# Mutating a minibinder against a Moraxella caviae adhesin-like protein

The target is the surface-adhesin protein E-like domain-containing protein from Moraxella caviae.

Target sequence: MKKRKNLRGDTMKIKSLAVLLCGTFLCSNLAQATTWVKLHELSNSDKNIYIEKDNIKKYYFNSGKSNEYYYTTWVMEEYTKEQKSPVTGQPYRYETTNYYFDCENKRYTLDAVYYFNETLDKYVDGGEWEISADSSEDWWEAKEDAPVRLQLLIGCLAGVAKFELD

Starting binder sequence: MPSPLERLRRDPLGEHRPFFPSDEERRRYIDELADVIFPEFGDAIAALIGGPGARERAREAIRRQLEAIYA

In silico complex, binder last:
């Protein structure tokens, strides 16, 4: 999946935004491959979980404070059985999500979810929305026993390795 | 008693800190835990960040996080 210049939905409702995104990227697709790194520790017989290579980023809030940032990355889930999209009911097997990880407070949020069928080139639907660092309604606790806690750990360790060790 | 890796999976940010009778025992525990974690997550972290020295940076990030957790 490429080119996340990206439709921005303003609502939490998942609507038919995927058509616009597919039209933007599929018509001009170059042979630049997105590489997915499998997270074996989070993968099981129901699904495989991946994070996008080389795409861990710092996201800074508009407050201008240089020490207030989150790490952000794309996570892809590959289901072993077909799923039904919560947006349209259409079949899909691949789900990509752009996560934001608050390592200090053990919280996460997301601003985009996209669904694909058969391959990551067969875009089905999805949604985007704006997030706020100051809104508790947009952030969830990465609970101790939840799989997302390990996604947060890996994203945070990768962020430290990329940005904080020099 | 769960393994160090199972403990990290359940408390990845160090909410359940063991008692350490000395700094030497703390450092030894961190070193042992890093040696368990690096084979499991280090390749994934290195692949995510890419570039020269990615494996060494992944190992150092794991150690730094463990030192922060078990300070």

All structures and outcomes here are computed predictions, and none has been checked by experiment.

## A58F/A61L

What happens when A58F/A61L enlarges two alanines in the binder's third helix?

The design underperforms the start in silico by a wide margin. Binder Ala58 originally grazes target Ala161, while binder Ala61 rests against target Val160 and Ala161. The mutant cannot be placed reliably, perhaps because this close approach leaves little room for bulk. The start remains the running best.

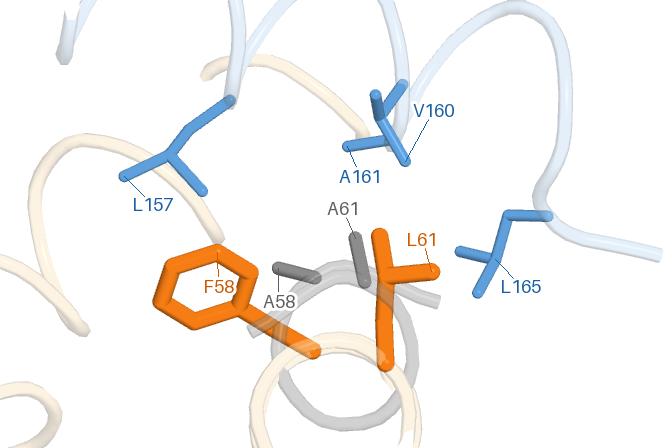
A58F/A61L is shown with old side chains in gray, new ones in orange, and target Leu157, Val160, Ala161 and Leu165 in blue. Here and below, any dashes link polar atoms that lie close in one sampled model; the text goes by what most predictions agree on, which may be fewer bonds.

## P12R/L48A

How does the binder fare with P12R/L48A?

This pair is computed to be strongly unfavorable and is dropped. Binder Pro12, in a loop, normally meets target Arg149 and Leu153. Binder Leu48, in helix 2, nestles among target Val37, Ile51, Ile56 and Ala158 and forms a backbone hydrogen bond with target Asp54. Alanine may underfill that hydrophobic site, but no dependable complex emerges to show it.

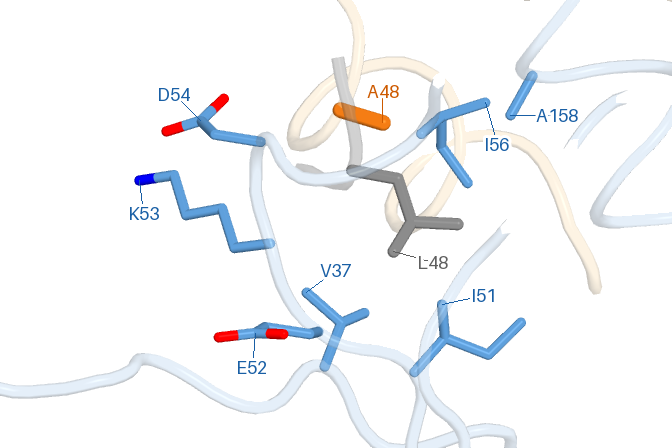
L48A is overlaid on the earlier pose near target Val37, Ile51, Asp54, Ile56 and Ala158.

## P12A/L48A

What if the loop takes alanine instead, in P12A/L48A?

The design again underperforms heavily in silico, with no trustworthy placement, and is discarded. Arginine's charge therefore cannot be the whole explanation for the previous result. Both designs remove the binder's rigid Pro12 and hydrophobic Leu48, so these losses cannot be separated.

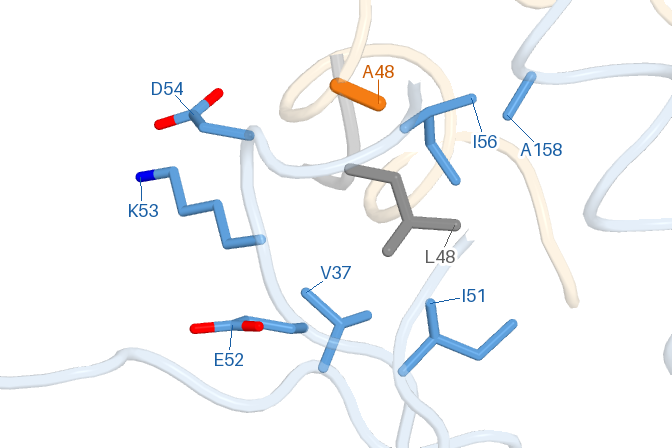
L48A is superimposed on the earlier pose beside target Val37, Ile51, Asp54 and Ala158.

## L48F

How does L48F do on its own?

It is computed to be highly unfavorable, so leucine stays. Phenylalanine keeps binder position 48 hydrophobic, yet the complex becomes uncertain. The site around target Val37 and Ile51 probably selects for shape, suiting a branched aliphatic side chain better than a broad ring.

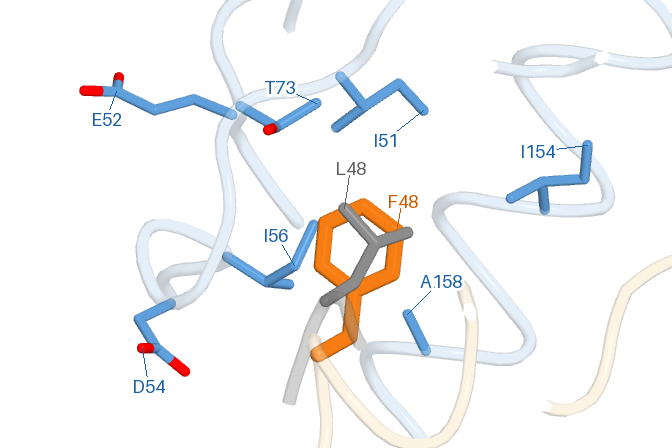
L48F is laid onto the earlier pose among target Ile51, Asp54, Ile56, Ile154 and Ala158.

## P12A/I49G

What follows from trimming two side chains with P12A/I49G?

In silico, the design falls far below the running best and is set aside. Binder Ile49, in helix 2, lies against target Ala158, Ala161 and Lys162. Glycine would remove that packing and could loosen the helix, although the mutant's placement is unresolved and losing binder Pro12 may contribute.

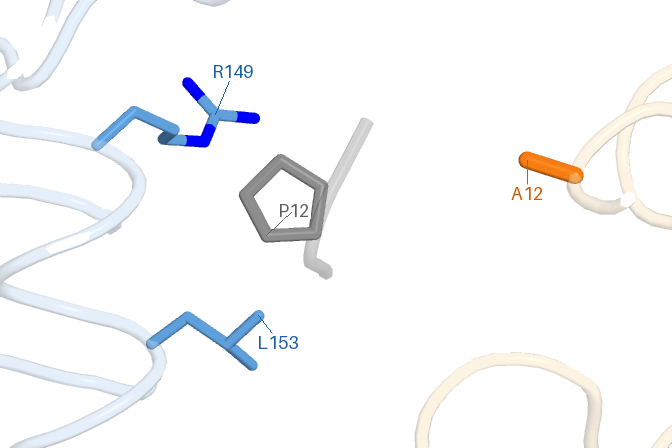
P12A is overlaid on the earlier pose beside target Arg149 and Leu153.

## I49W

And what does a larger side chain do there, with I49W?

This mutation is also computed to be very unfavorable and is not kept. No reliable arrangement replaces isoleucine's contacts with the target helix. Tryptophan is plausibly too bulky for the surface formed by target Ala158 and Ala161.

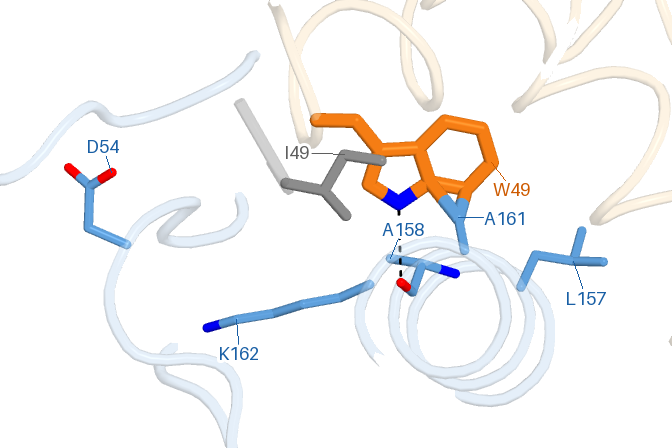
I49W appears with target Asp54, Leu157, Ala158, Ala161 and Lys162.

## L13P

How does the binder's loop respond to L13P?

The design underperforms in silico, leaving the running best unchanged. Binder Leu13 contacts target Lys106 and Leu152, whereas proline only brushes Lys106. Neighboring binder Pro12 also loses target Leu153. Proline's shorter reach and constrained backbone may both disturb how the loop lies.

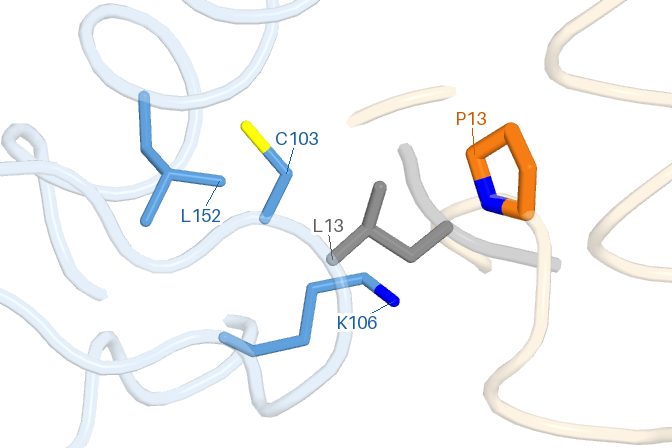
L13P is drawn with target Cys103, Lys106 and Leu152.

## E40M/A61L

What is the effect of E40M/A61L?

The computed effect is strongly unfavorable, and the start is retained. Methionine removes the negative charge of binder Glu40, in helix 2, from beside target Glu41, yet no credible complex results. Both designs containing A61L fare very poorly, which suggests crowding near target Val160 and Ala161, though neither isolates that mutation.

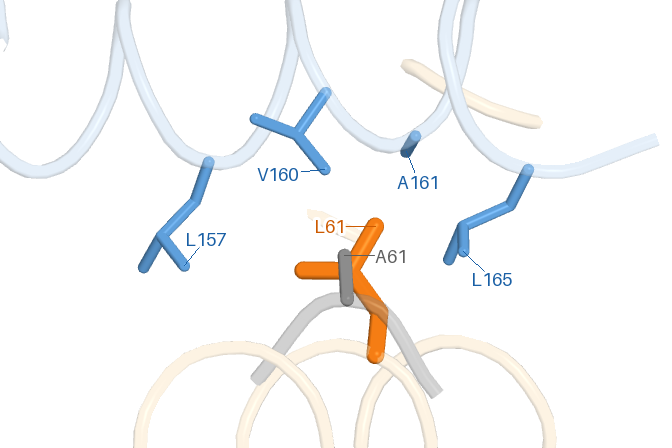
A61L is shown beside target Leu157, Val160, Ala161 and Leu165.

## A47E/Q65L

How does A47E/Q65L compare with the running best?

It outperforms the start in silico, and both mutations are carried forward. In helix 2, binder Glu47 keeps alanine's contact with target Val37 and also reaches the oppositely charged Lys53. In helix 3, binder Leu65 meets target Leu157 as glutamine did, but offers a nonpolar surface. Either change could explain the gain, which comes despite binder Leu48 losing touch with target Ala158.

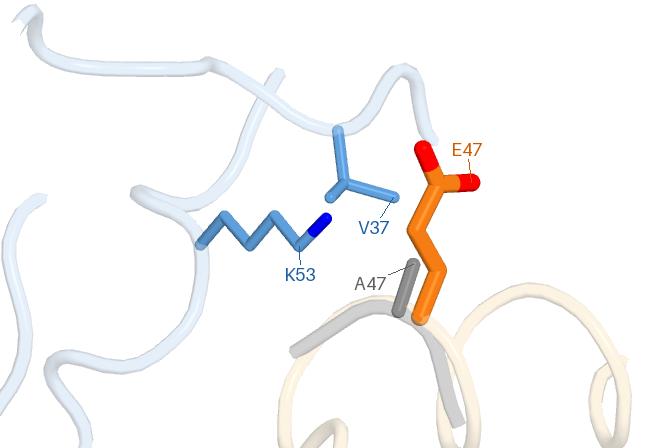
A47E appears alongside target Val37 and Lys53.

## L48Y/R64K

What does L48Y/R64K do to this new running best?

The pair underperforms severely in silico and is dropped, with its binding geometry undetermined. Tyrosine puts a ring where binder Leu48 fits against target Val37 and Ile51, echoing L48F. Lysine may also cost something, since binder Arg64, in helix 3, hydrogen-bonds to the backbone of target Glu164 and touches target Leu165.

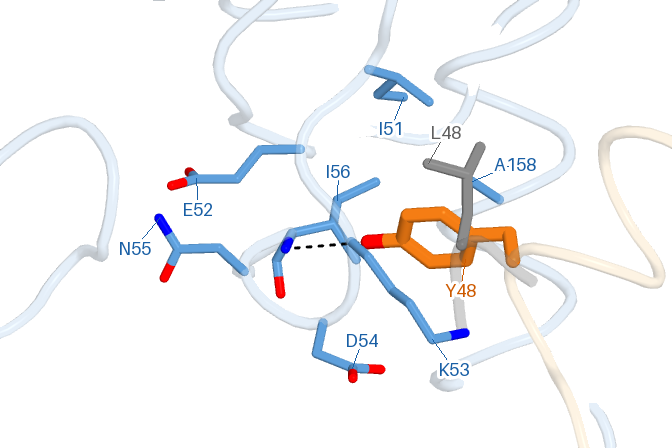
L48Y is drawn among target Ile51, Lys53, Asp54, Ile56 and Ala158.

## I45K/L48M

How does helix 2 take to I45K/L48M?

The combination is computed to be highly unfavorable and is not adopted. Binder Ile45 covers target Leu157 and Ala158, where burying lysine's charge would probably be costly. Methionine may also fit differently from binder Leu48 against target Val37 and Ile51. The modelled complex is too uncertain to support either idea directly.

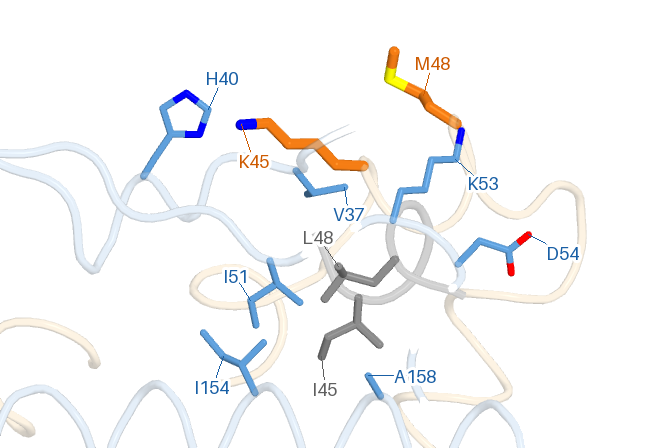
I45K/L48M is overlaid on the earlier pose near target Val37, Ile51, Ile154 and Ala158.

## E15I

What happens when E15I makes a charged loop position hydrophobic?

The design underperforms greatly in silico, so the running best stands. Binder Glu15 touches target Lys106 and forms a salt bridge with target Arg149, while sitting near the like-charged target Glu141. Isoleucine keeps only the Lys106 contact. Elsewhere, binder Arg10 and Leu13 gain interactions while Glu47 and Ile49 lose some. The missing salt bridge likely outweighs any relief from repulsion.

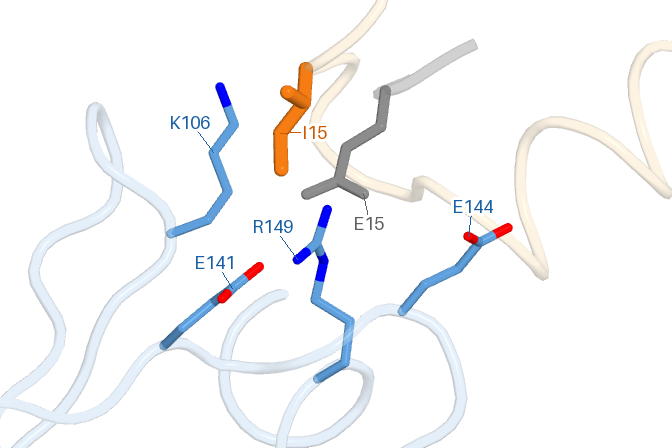
E15I is shown with target Lys106, Glu141, Glu144 and Arg149.

## P12A/E40K

Where does P12A/E40K leave the design?

It is computed to be unfavorable, and neither mutation is kept. Binder Ala12 gives up proline's contact with target Arg149 and only skims target Lys106. Binder Lys40 removes the like-charge pairing with target Glu41 but hardly reaches that residue. New interactions elsewhere, including a salt bridge from binder Arg57 to target Asp166, apparently do not compensate.

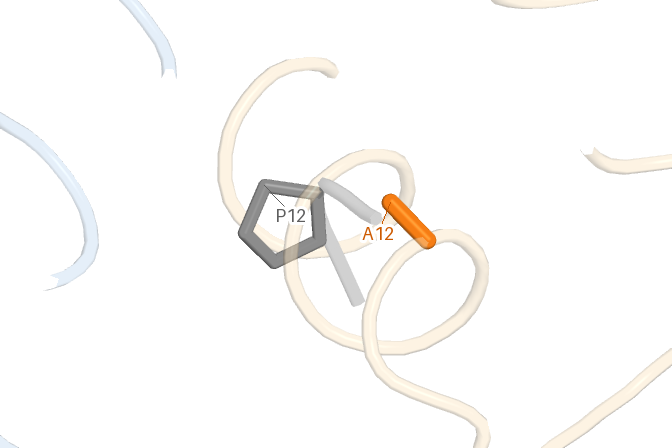
P12A is shown with the old binder laid onto the new pose and no target residue close enough to draw.

## E15D

What comes of shortening the loop's acidic side chain with E15D?

This design outperforms the running best in silico and replaces it. Binder Asp15 keeps the salt bridge to target Arg149 and adds one to target Lys106, although target Glu141 remains nearby. Binder Leu13 also gains a backbone hydrogen bond to target Lys106. That bond appears with E15I too, so a well-placed negative charge is the likelier source of the gain.

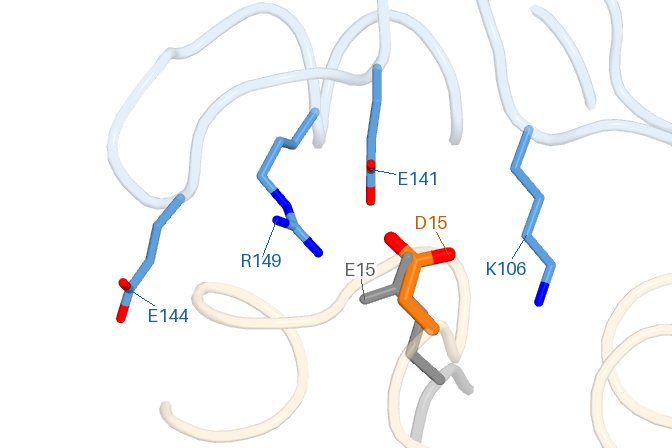
E15D is shown with target Lys106, Glu141, Glu144 and Arg149.

## I49V/E60R

How does the design fare with I49V/E60R?

The pair is computed to be favorable and joins the running best. Binder Val49 preserves isoleucine's contacts with target Ala158, Ala161 and Lys162, and binder Leu48 regains target Ala158. In helix 3, binder Arg60 lies against target Leu165 as glutamate did. Valine may allow closer seating, and arginine may suit the acidic target Glu164 and Asp166, but neither is tested alone.

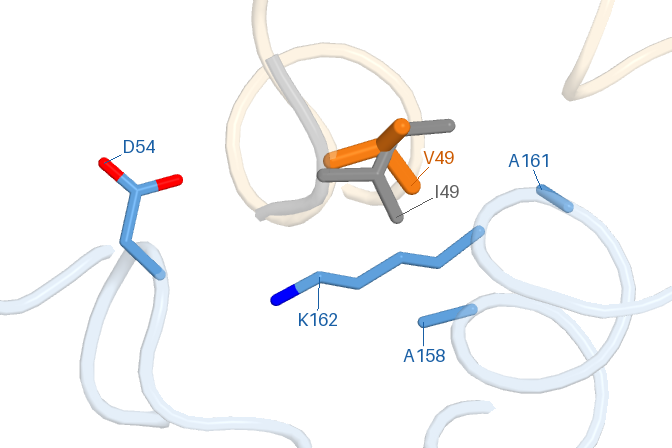
I49V appears beside target Asp54, Ala158, Ala161 and Lys162.

## F19H/V36A

What difference does F19H/V36A make?

The design outperforms in silico and becomes the running best. Neither binder position 19, in the loop, nor 36, in helix 2, touches the target consistently before or after, so direct contacts do not explain the result. In helix 1, binder Leu8 now meets target Leu153, and binder Arg9 touches target Glu41 and hydrogen-bonds to its backbone. An adjustment within the binder may bring that helix closer.

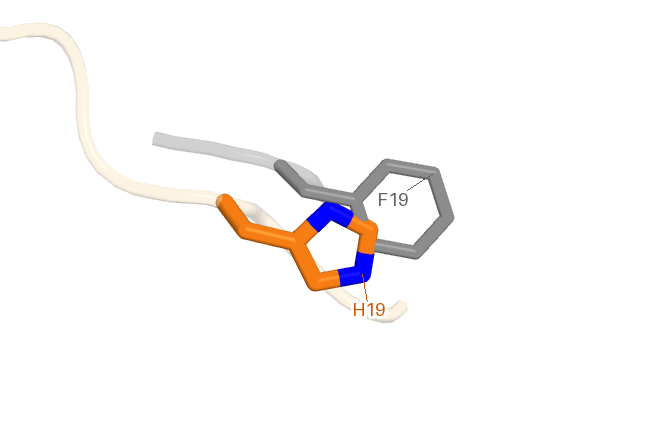
F19H is shown with no target residue near enough to draw.

## What this target wants from a binder

The overall best design carries E15D/F19H/V36A/A47E/I49V/E60R/Q65L. It far outperforms the start in silico, and its interface is predicted with confidence.

Final binder sequence: MPSPLERLRRDPLGDHRPHFPSDEERRRYIDELADAIFPEFGDAIAELVGGPGARERARRAIRRLLEAIYA

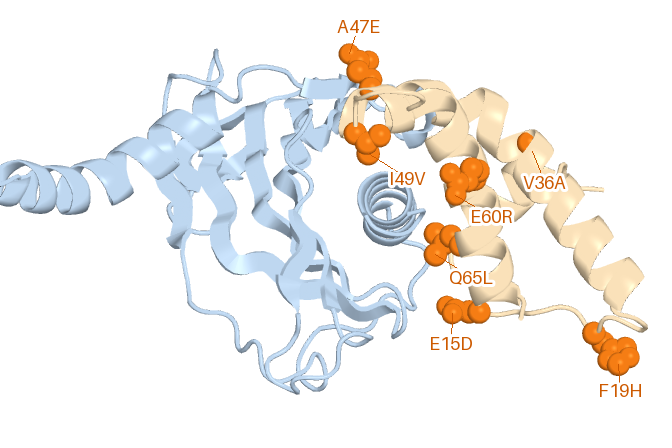
The whole final complex shows the target in pale blue, the binder in pale orange, and side chains that differ from the start as orange spheres.

The predictions favor a closely fitted hydrophobic center. On binder helix 2, that means leucine at 48 against target Val37, Ile51 and Ala158, a modest branched residue such as valine at 49, and nonpolar Phe41 and Ile45 against target Ile154 and Leu157. On binder helix 3, small Ala61 faces target Val160 and Ala161, while binder Ile62 and Leu65 cover target Leu157.

Around this center, they favor complementary polar groups. The clearest case is binder Asp15, bridging target Lys106 and Arg149. The best design also places binder Glu47 beside target Lys53, and uses binder Arg57, Arg60 and Arg64 to hydrogen-bond to the backbone near the target's C-terminus. Binder Pro12 and Leu13 supply the loop's nonpolar contacts.

Single mutations argue against aromatic bulk at binder positions 48 and 49, proline at 13, and a hydrophobic replacement for the acid at 15. With less certainty, because the evidence comes from pairs, the predictions also disfavor enlarging binder Ala58 or Ala61, putting a charge at 45, replacing Pro12, or stripping positions 48 and 49 down to alanine and glycine, respectively.